# Shaping a minibinder against a THAP-type domain

A lone tryptophan sat in a helix near the C-terminus of the target, a THAP-type domain-containing protein from the TACK group. From there the binding site ran along a helical surface of tyrosines, lysines and arginines to a strand edge and the N-terminal loop.

Target sequence: MGKISKGVTCSIKDCNEQAVRSISREEFEKSKSGLALKEDVKGRVYLCKKHYNEYKKAYRKNVWSLERFSR

Starting minibinder, 82 residues: HRAGIRRVERIYRYGNAYNFDPFMRVANTAVDTLDDMIAAGESPARARRLRRRVIRLTDAALASDYDSEDAVMRRIIRILNQ

A model of the two together, with the target as the first chain:
């Protein structure tokens, strides 16, 4: 239950790959990944495997590391 | 600090593994629970060791192309319960 539906495409501008993960838009924007979203994106961001891995690395650097290693 | 551990377990049980959000809620709540133990003087040396393990595990998962968030959350829960 909860698997991303077949045919849901990546929310990243110019990407048409199948989405494999979702993230709230609010959480996505915190990462400052530099990944541009399609114009029609609302409250959930859907990411293909490639862009999800890029997002995770940005999140790690810009959010996780600052919250956990700066203390 | 059993309440913090139970909270982590609920987030995992009711979270959608295909959403990034529950994964980070588990990791952050786990660290917060361990920080509360340290502040209260409840086994602080042990809590510090477990905290490092949770942080290192989560950091590696965020850097990996192949990690299963579900497996990482289960490992975090195992750390908290031991």
């Amino acid at each position: 239950m909860g698997k991303i539906s077949k045919g849901v495409t990546c929310s990243i501008k110019d990407c048409n790959e199948q989405a494999v993960r979702s993230i709230s838009r609010e959480e996505f924007e915190k990462s400052k990944s530099g990944l541009a979203l399609k114009e029609d994106v609302k409250g959930r961001v859907y990411l293909c495997k490639k862009h999800y891995n890029e997002y995770k690395k940005a999140y790690r650097k810009n959010v996780w590391s600052l919250e956990r290693f700066s203390r | 600090h059993r309440a913090g551990i139970r909270r982590v377990e609920r987030i995992y049980r009711y979270g959608n593994a295909y959403n990034f959000d529950p994964f980070m809620r588990v990791a952050n709540t786990a660290v917060d629970t361990l920080d509360d133990m340290i502040a209260a003087g409840e086994s602080p040396a042990r809590a510090r060791r477990l905290r490092r393990r949770v942080i290192r595990l989560t950091d590696a998962a965020l850097a990996s192309d192949y990690d299963s968030e579900d497996a990482v959350m289960r490992r975090i829960i195992r750390i908290l319960n031991q």

Every structure here was predicted by computer, and every effect was calculated from the modelled interface rather than measured. Each step made one or more changes to the parent sequence, meaning the best design up to that point, and was compared with it.

## The strand edge and the surroundings of target Arg60

The first step combined N19D, F20Y and D59L, and was predicted to diminish binding. In the parent, binder Phe20 paired its backbone with target Ser22 and nestled its ring among Ile23, Tyr52, Tyr55 and Tyr59. Tyrosine left that cluster and lay against target Ser22 and Arg44. Binder Leu59 reached target Trp64 and Phe69 but gave up the salt bridge to Arg60, while binder Asp19 bonded to Ser22 through its backbone. Either the lost aromatic packing or the lost charge pair could have mattered.

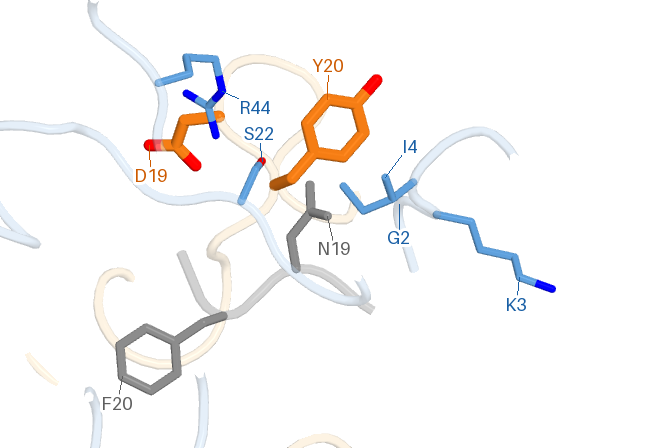
F20Y and N19D near target Ser22 and Arg44, with the old binder laid onto the new pose, old side chains in gray, new ones in orange and target residues in blue. Dashes in these pictures mark polar contacts in a single prediction; some don't hold up in repeat predictions, and the text doesn't count them.

Pairing D59Y with S64A diminished predicted binding. Binder Ala64 kept the backbone hydrogen bond to target Lys56, which needed no particular side chain. The new tyrosine rested against target Arg60, Trp64 and Ser65, but could not pair with the arginine's charge as aspartate had. The added surface may not have repaid that loss.

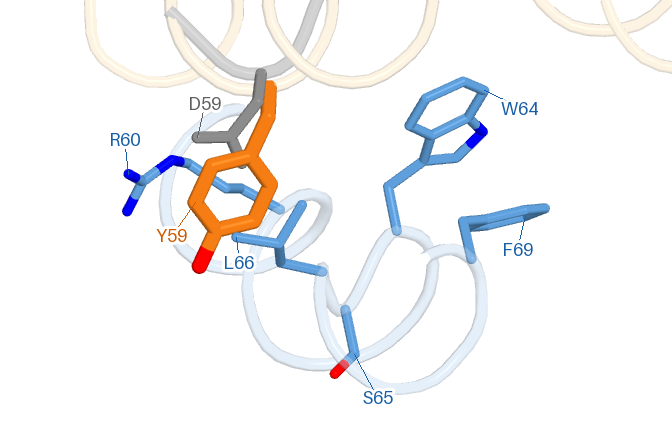
D59Y beside target Arg60, Trp64 and Ser65.

Next came N19Q with D59R, a combination predicted to diminish binding. Binder Arg59 formed hydrogen bonds with target Arg60 and Trp64 and touched Phe69, yet it put a positive charge where Arg60 had previously found a negative partner. At the strand edge, binder Gln19 bonded to target Arg44 instead of Ser22, and binder Tyr18 lost its backbone pairing with Ser22. With both regions disturbed, neither change could be singled out.

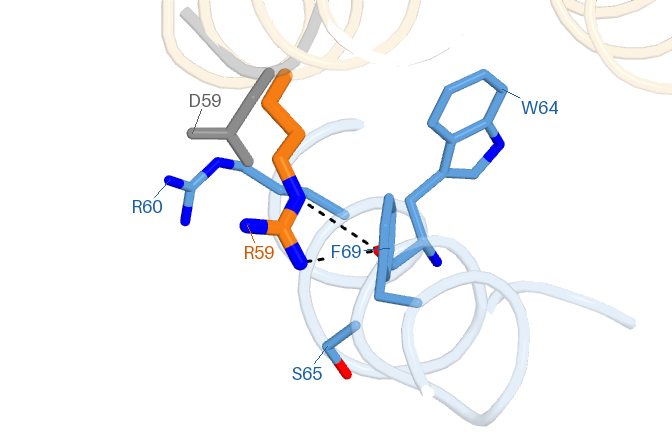
D59R with target Arg60, Trp64 and Phe69.

## Charges and rings along the helical face

Together, D65A and E69V were expected to diminish binding. Binder Asp65 had formed a salt bridge with target Lys57, and binder Glu69 had paired with target Arg21 while hydrogen bonding to Tyr52. Afterwards, the alanine offered only a backbone hydrogen bond to target Lys49, and the valine scarcely reached Arg21 or Tyr52. Small nonpolar side chains seemed a poor match for this basic patch.

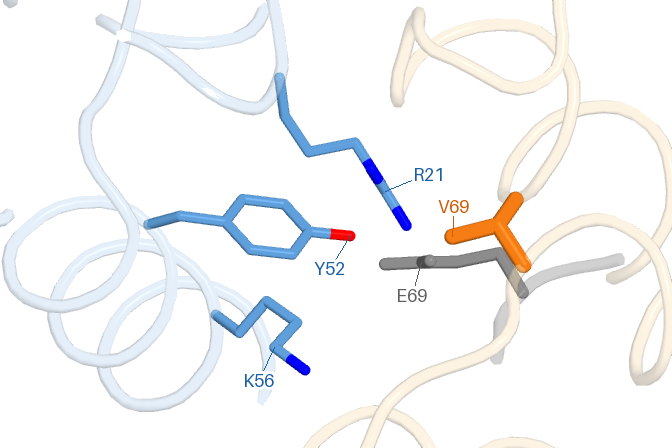
E69V near target Arg21, Tyr52 and Lys56.

The single change I55E was predicted to diminish binding. Binder Ile55 had leaned against target Trp64 and Arg68; glutamate kept both contacts and even added a salt bridge to the arginine. A carboxylate must shed water to sit against a ring, however, and that cost may have outweighed the new charge pair. Distant contacts with target Gly2 also disappeared.

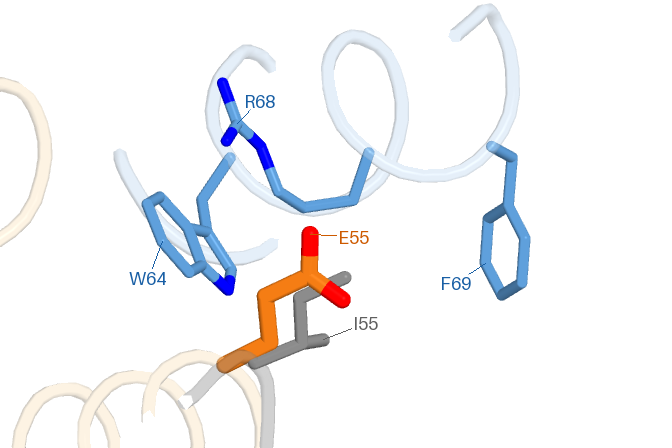
I55E alongside target Trp64, Arg68 and Phe69.

Introducing F20W, M24L and S64V left predicted binding about the same. Binder Trp20 abandoned the tyrosine cluster and merely brushed target Gly2. Binder Leu24 lay against target Tyr55 and Tyr59, where methionine had touched Tyr59 and Trp64, and binder Val64 preserved the backbone bond to target Lys56. New hydrogen bonds elsewhere, including one from binder Asn28 to target Tyr59, may have offset the losses. The starting design remained the parent sequence.

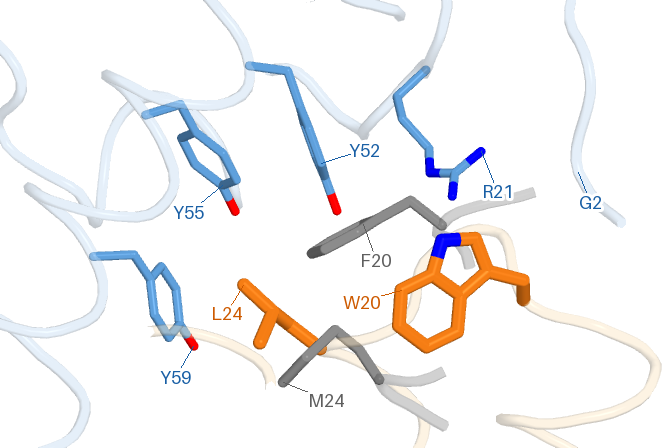
F20W and M24L with target Gly2, Tyr52, Tyr55 and Tyr59, the old binder laid onto the new pose.

## Around target Arg21 and Ser22

A step carrying N19S and T29S was predicted to boost binding. Binder Asn19 had hydrogen bonded to target Ser22, whereas the shorter serine linked the Ser22 backbone with target Arg44. Salt bridges rearranged too: binder Asp67 engaged target Arg21, and binder Glu69 switched from Arg21 to Lys56. Binder position 29 had no lasting contact before or after, although an indirect contribution could not be excluded. Both changes entered the parent sequence.

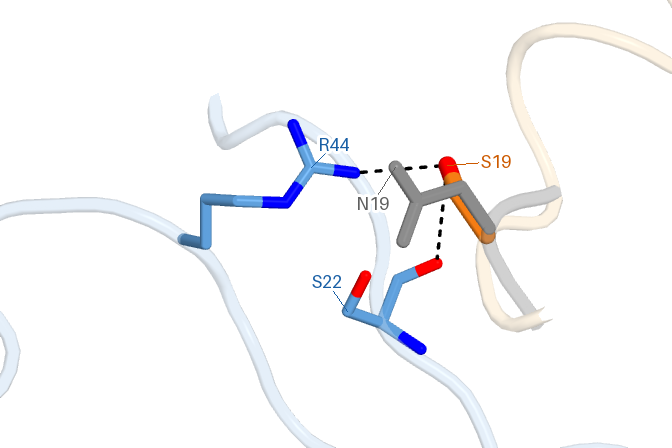
N19S next to target Ser22 and Arg44.

On this new parent, E69Y sharply diminished predicted binding. Tyrosine retained a hydrogen bond to target Tyr52 but lost the glutamate's packing against that ring and its salt bridge to Lys56. Binder Tyr18 also lost its backbone pairing with target Ser22. As with the earlier valine, the result suggested that a spot flanked by basic residues called for a negative charge.

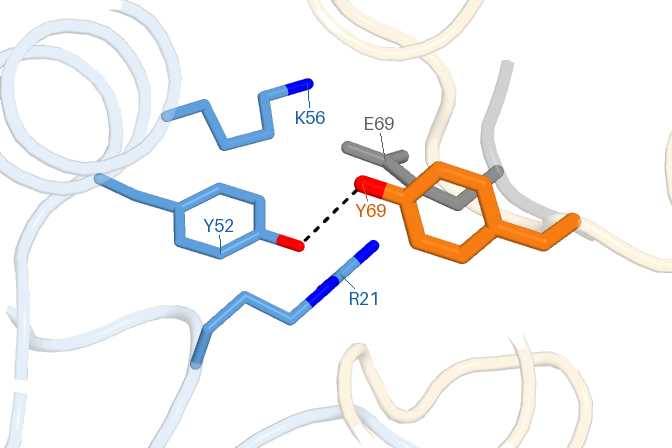
E69Y among target Arg21, Tyr52 and Lys56.

## The surface around target Trp64

With R51Y and A63E, predicted binding was essentially unchanged. Binder Arg51 had only grazed target Arg68 and Ser70, while tyrosine bonded to the backbone of target Phe69 and lay against Phe69 and Arg71. Binder Glu63 added a salt bridge to target Arg60, which alanine had simply touched. The binder shifted, though, and lost contacts with target Gly2 and Lys3, so gains at one end may have been cancelled at the other. Neither change was kept.

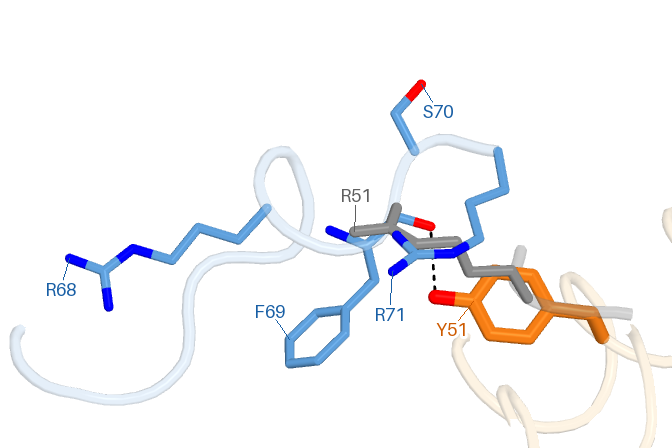
R51Y near target Arg68, Phe69, Ser70 and Arg71.

The combination of I55Q, L62A and D65V was predicted to diminish binding greatly. In the parent, binder Ile55 and Leu62 both touched target Trp64, with Leu62 also meeting Tyr59 and Arg60, while binder Asp65 paired with target Lys57. The variant could not be placed reliably on the target, so its contacts were unknown. Removing hydrophobic packing and a charge pair at once plausibly left too little to hold it.

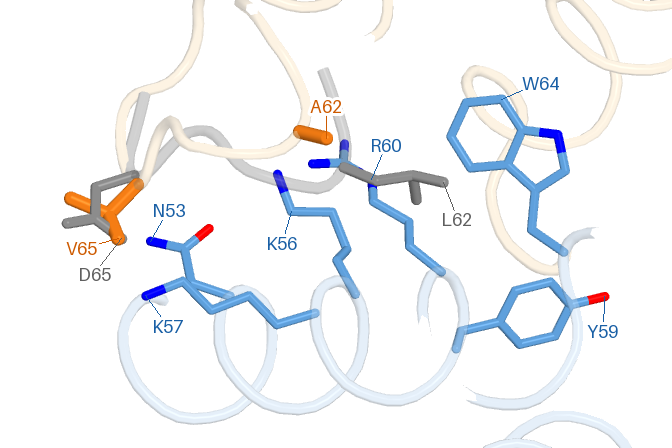
D65V and L62A with target Asn53, Lys57, Tyr59, Arg60 and Trp64.

V31I, made alone, boosted predicted binding. Binder Val31 had hardly reached target Arg68 in the parent, but isoleucine, larger by one carbon, settled against both Arg68 and Trp64. Binder Asp59 also gained a hydrogen bond and packing with Trp64, while losing its packing against Arg60. The extra carbon probably filled spare room without altering the position's branched, nonpolar character. Ile31 was carried forward.

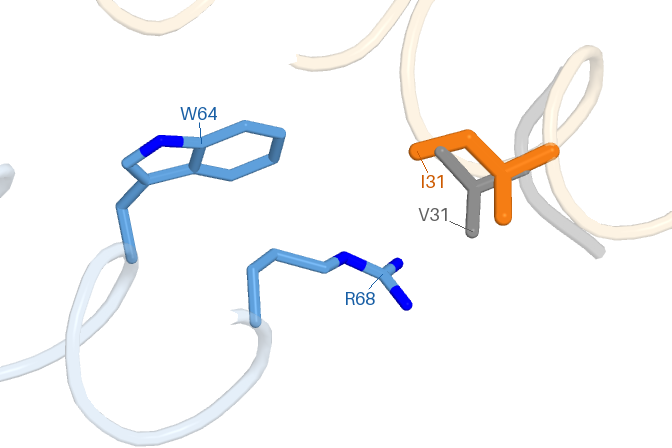
V31I beside target Trp64 and Arg68.

The change I55D was then predicted to diminish binding. Isoleucine had contacted target Trp64, Arg68 and Phe69, whereas the short aspartate only skimmed Trp64. Both acidic residues had now fared worse here as single changes, which suggested that nonpolar coverage of the rings mattered more than matching the nearby arginine's charge.

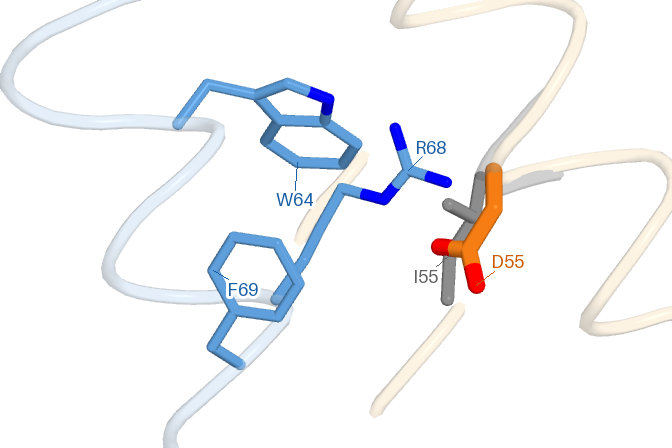
I55D with target Trp64, Arg68 and Phe69.

## The N-terminal loop and the tyrosine cluster

Y18A, P22I and Y66D arrived together and were predicted to boost binding. Binder Ala18 kept the tyrosine's contacts with target Gly2, Lys3 and Ile4, as well as its backbone pairing with Ser22, so these had not required a ring. Binder Ile22, like the proline, had no persistent target contact. Binder Asp66 lay only loosely near target Lys49 and Lys56, without the earlier backbone bond to Lys56.

The visible gains came at binder Asp21, which now fitted against target Ile23 and Ser24 and added a hydrogen bond to Ser24, although binder Ser19 lost its bond to the target Ser22 backbone. Replacing the rigid proline next door might have let Asp21 settle, but no variant separated the three changes. All three joined the parent sequence.

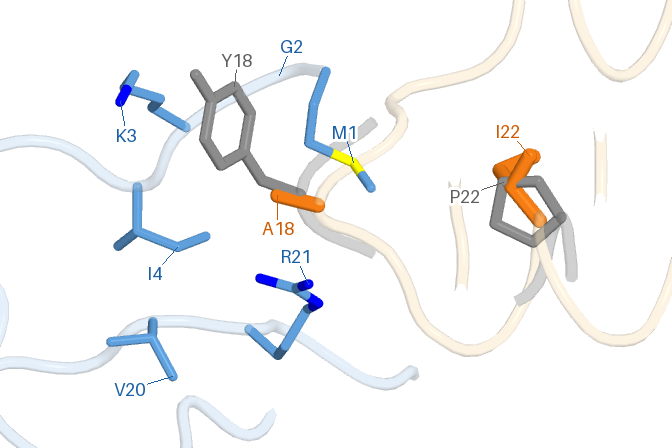
Y18A and P22I near target Met1, Gly2, Lys3, Ile4, Val20 and Arg21.

Predicted binding diminished steeply with F20Q. Glutamine preserved the backbone pairing with target Ser22, still touched Ile23, Tyr52 and Tyr55, and added a hydrogen bond to Tyr52. It no longer reached target Tyr59, and binder Asp21 lost a hydrogen bond to target Ser24. A slender polar amide probably filled this aromatic hollow less well than a phenyl ring, however similar their neighbours were.

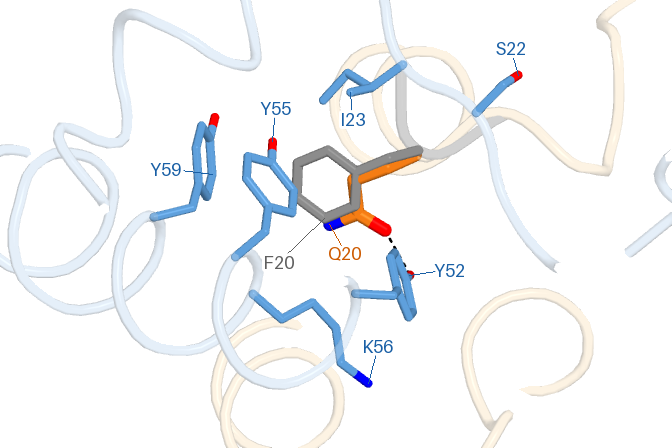
F20Q among target Ile23, Tyr52, Tyr55 and Tyr59.

A step combining A18D, N28S and I55M was expected to diminish binding. Binder Asp18 held on to target Ile4 and Ser22 but lost Gly2 and Lys3. Binder Ser28 lacked the asparagine's hydrogen bond to target Arg68, and binder Met55 touched target Trp64 and Arg68 but not Phe69. Each change gave something up, and their shares could not be separated.

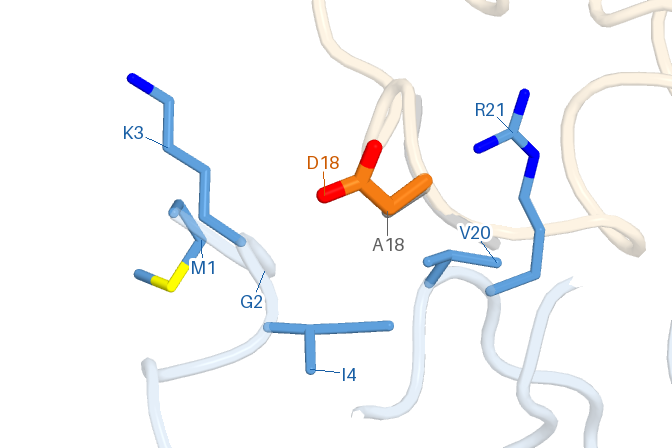
A18D beside target Gly2, Lys3 and Ile4.

## Between target Tyr59, Arg60 and Trp64

On its own, L62R was predicted to diminish binding severely. Binder Leu62 had been tucked against target Tyr59, Arg60 and Trp64, and with arginine no dependable binding arrangement emerged. A long cationic side chain probably suited neither the snug space by the rings nor the charge of Arg60.

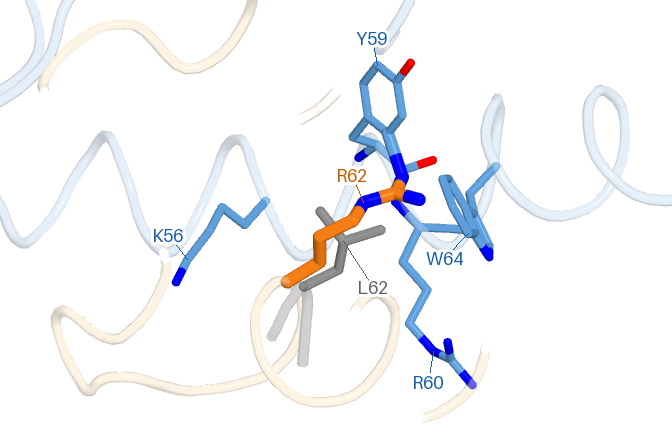
L62R with target Lys56, Tyr59, Arg60 and Trp64.

Combining L62E with E69F strongly diminished predicted binding, and the binder's position again became uncertain. Glutamate brought a charge into the leucine's nonpolar seat. Phenylalanine could not reproduce the salt bridges that binder Glu69 made in this parent with target Arg21 and Lys56, or its hydrogen bond to Tyr52. Both positions had been sensitive to single changes, so either could have contributed.

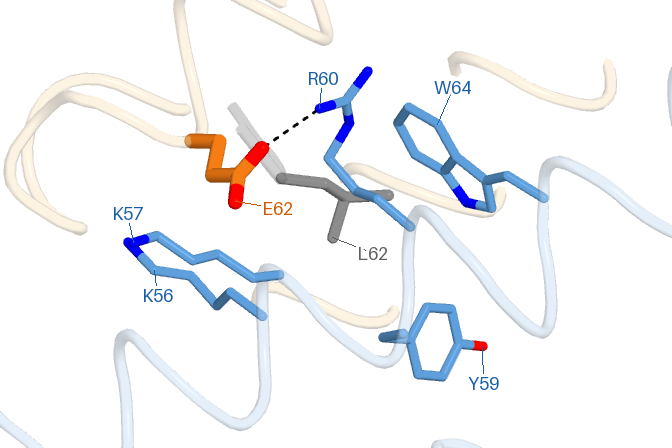
L62E near target Lys56, Lys57, Tyr59, Arg60 and Trp64.

S19K, L62M and E69N were together predicted to diminish binding by a wide margin. Binder Met62 retained the leucine's partners, target Tyr59, Arg60 and Trp64. Binder Lys19, however, pressed a positive charge against target Arg44, which serine had only lightly touched, and binder Asp21 lost its hold on target Ser24. Binder Asn69 kept the hydrogen bond to target Tyr52 but not the salt bridges. These contacts pointed toward poorer charge matching, without showing that methionine was harmless.

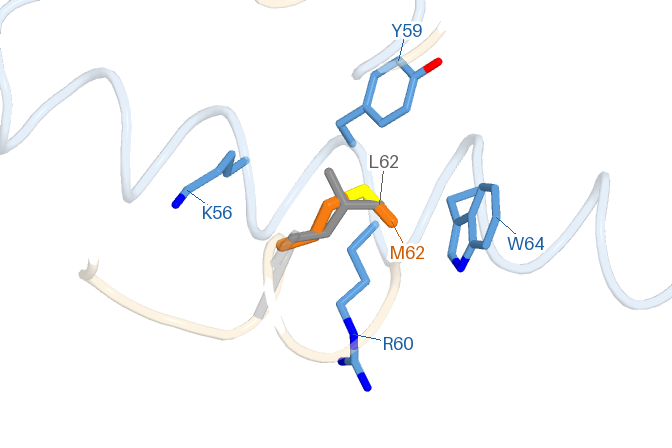
L62M among target Lys56, Tyr59, Arg60 and Trp64.

## The interface as a whole

The best design carried Y18A, N19S, P22I, T29S, V31I and Y66D. Together these changes were predicted to boost binding greatly over the start, and the interface was modelled with confidence.

Final sequence: HRAGIRRVERIYRYGNAASFDIFMRVANSAIDTLDDMIAAGESPARARRLRRRVIRLTDAALASDDDSEDAVMRRIIRILNQ

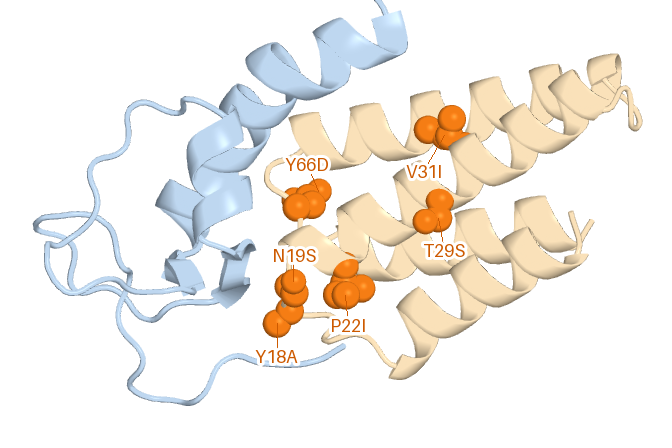
The whole final complex, with the target in pale blue, the binder in pale orange and side chains that differ from the start as orange spheres.

The predictions favored a binder that covered the target's aromatic residues with well-fitted nonpolar side chains. Around target Trp64, that meant leucine at binder position 62 and isoleucine at positions 55 and 31. In the tyrosine cluster it meant binder Phe20, although a tryptophan that left the cluster was tolerated alongside other changes. Binder positions 18 and 20 also paired their backbones with target Ser22, and alanine was enough for this at position 18.

Around that core, the predictions favored acidic side chains facing the target's basic ones: binder Asp21 with target Arg44, Asp59 with Arg60, Asp65 with Lys57, Asp67 with Arg21 and Lys49, and Glu69 with Arg21 and Lys56. Glu69 had the firmest support, being the only one of these changed in isolation. The clearest things to avoid were acids at binder position 55, arginine at 62, glutamine at 20 and tyrosine at 69. Combined changes also argued, less directly, against positive charges at binder positions 19 and 59, where they would face the target's arginines.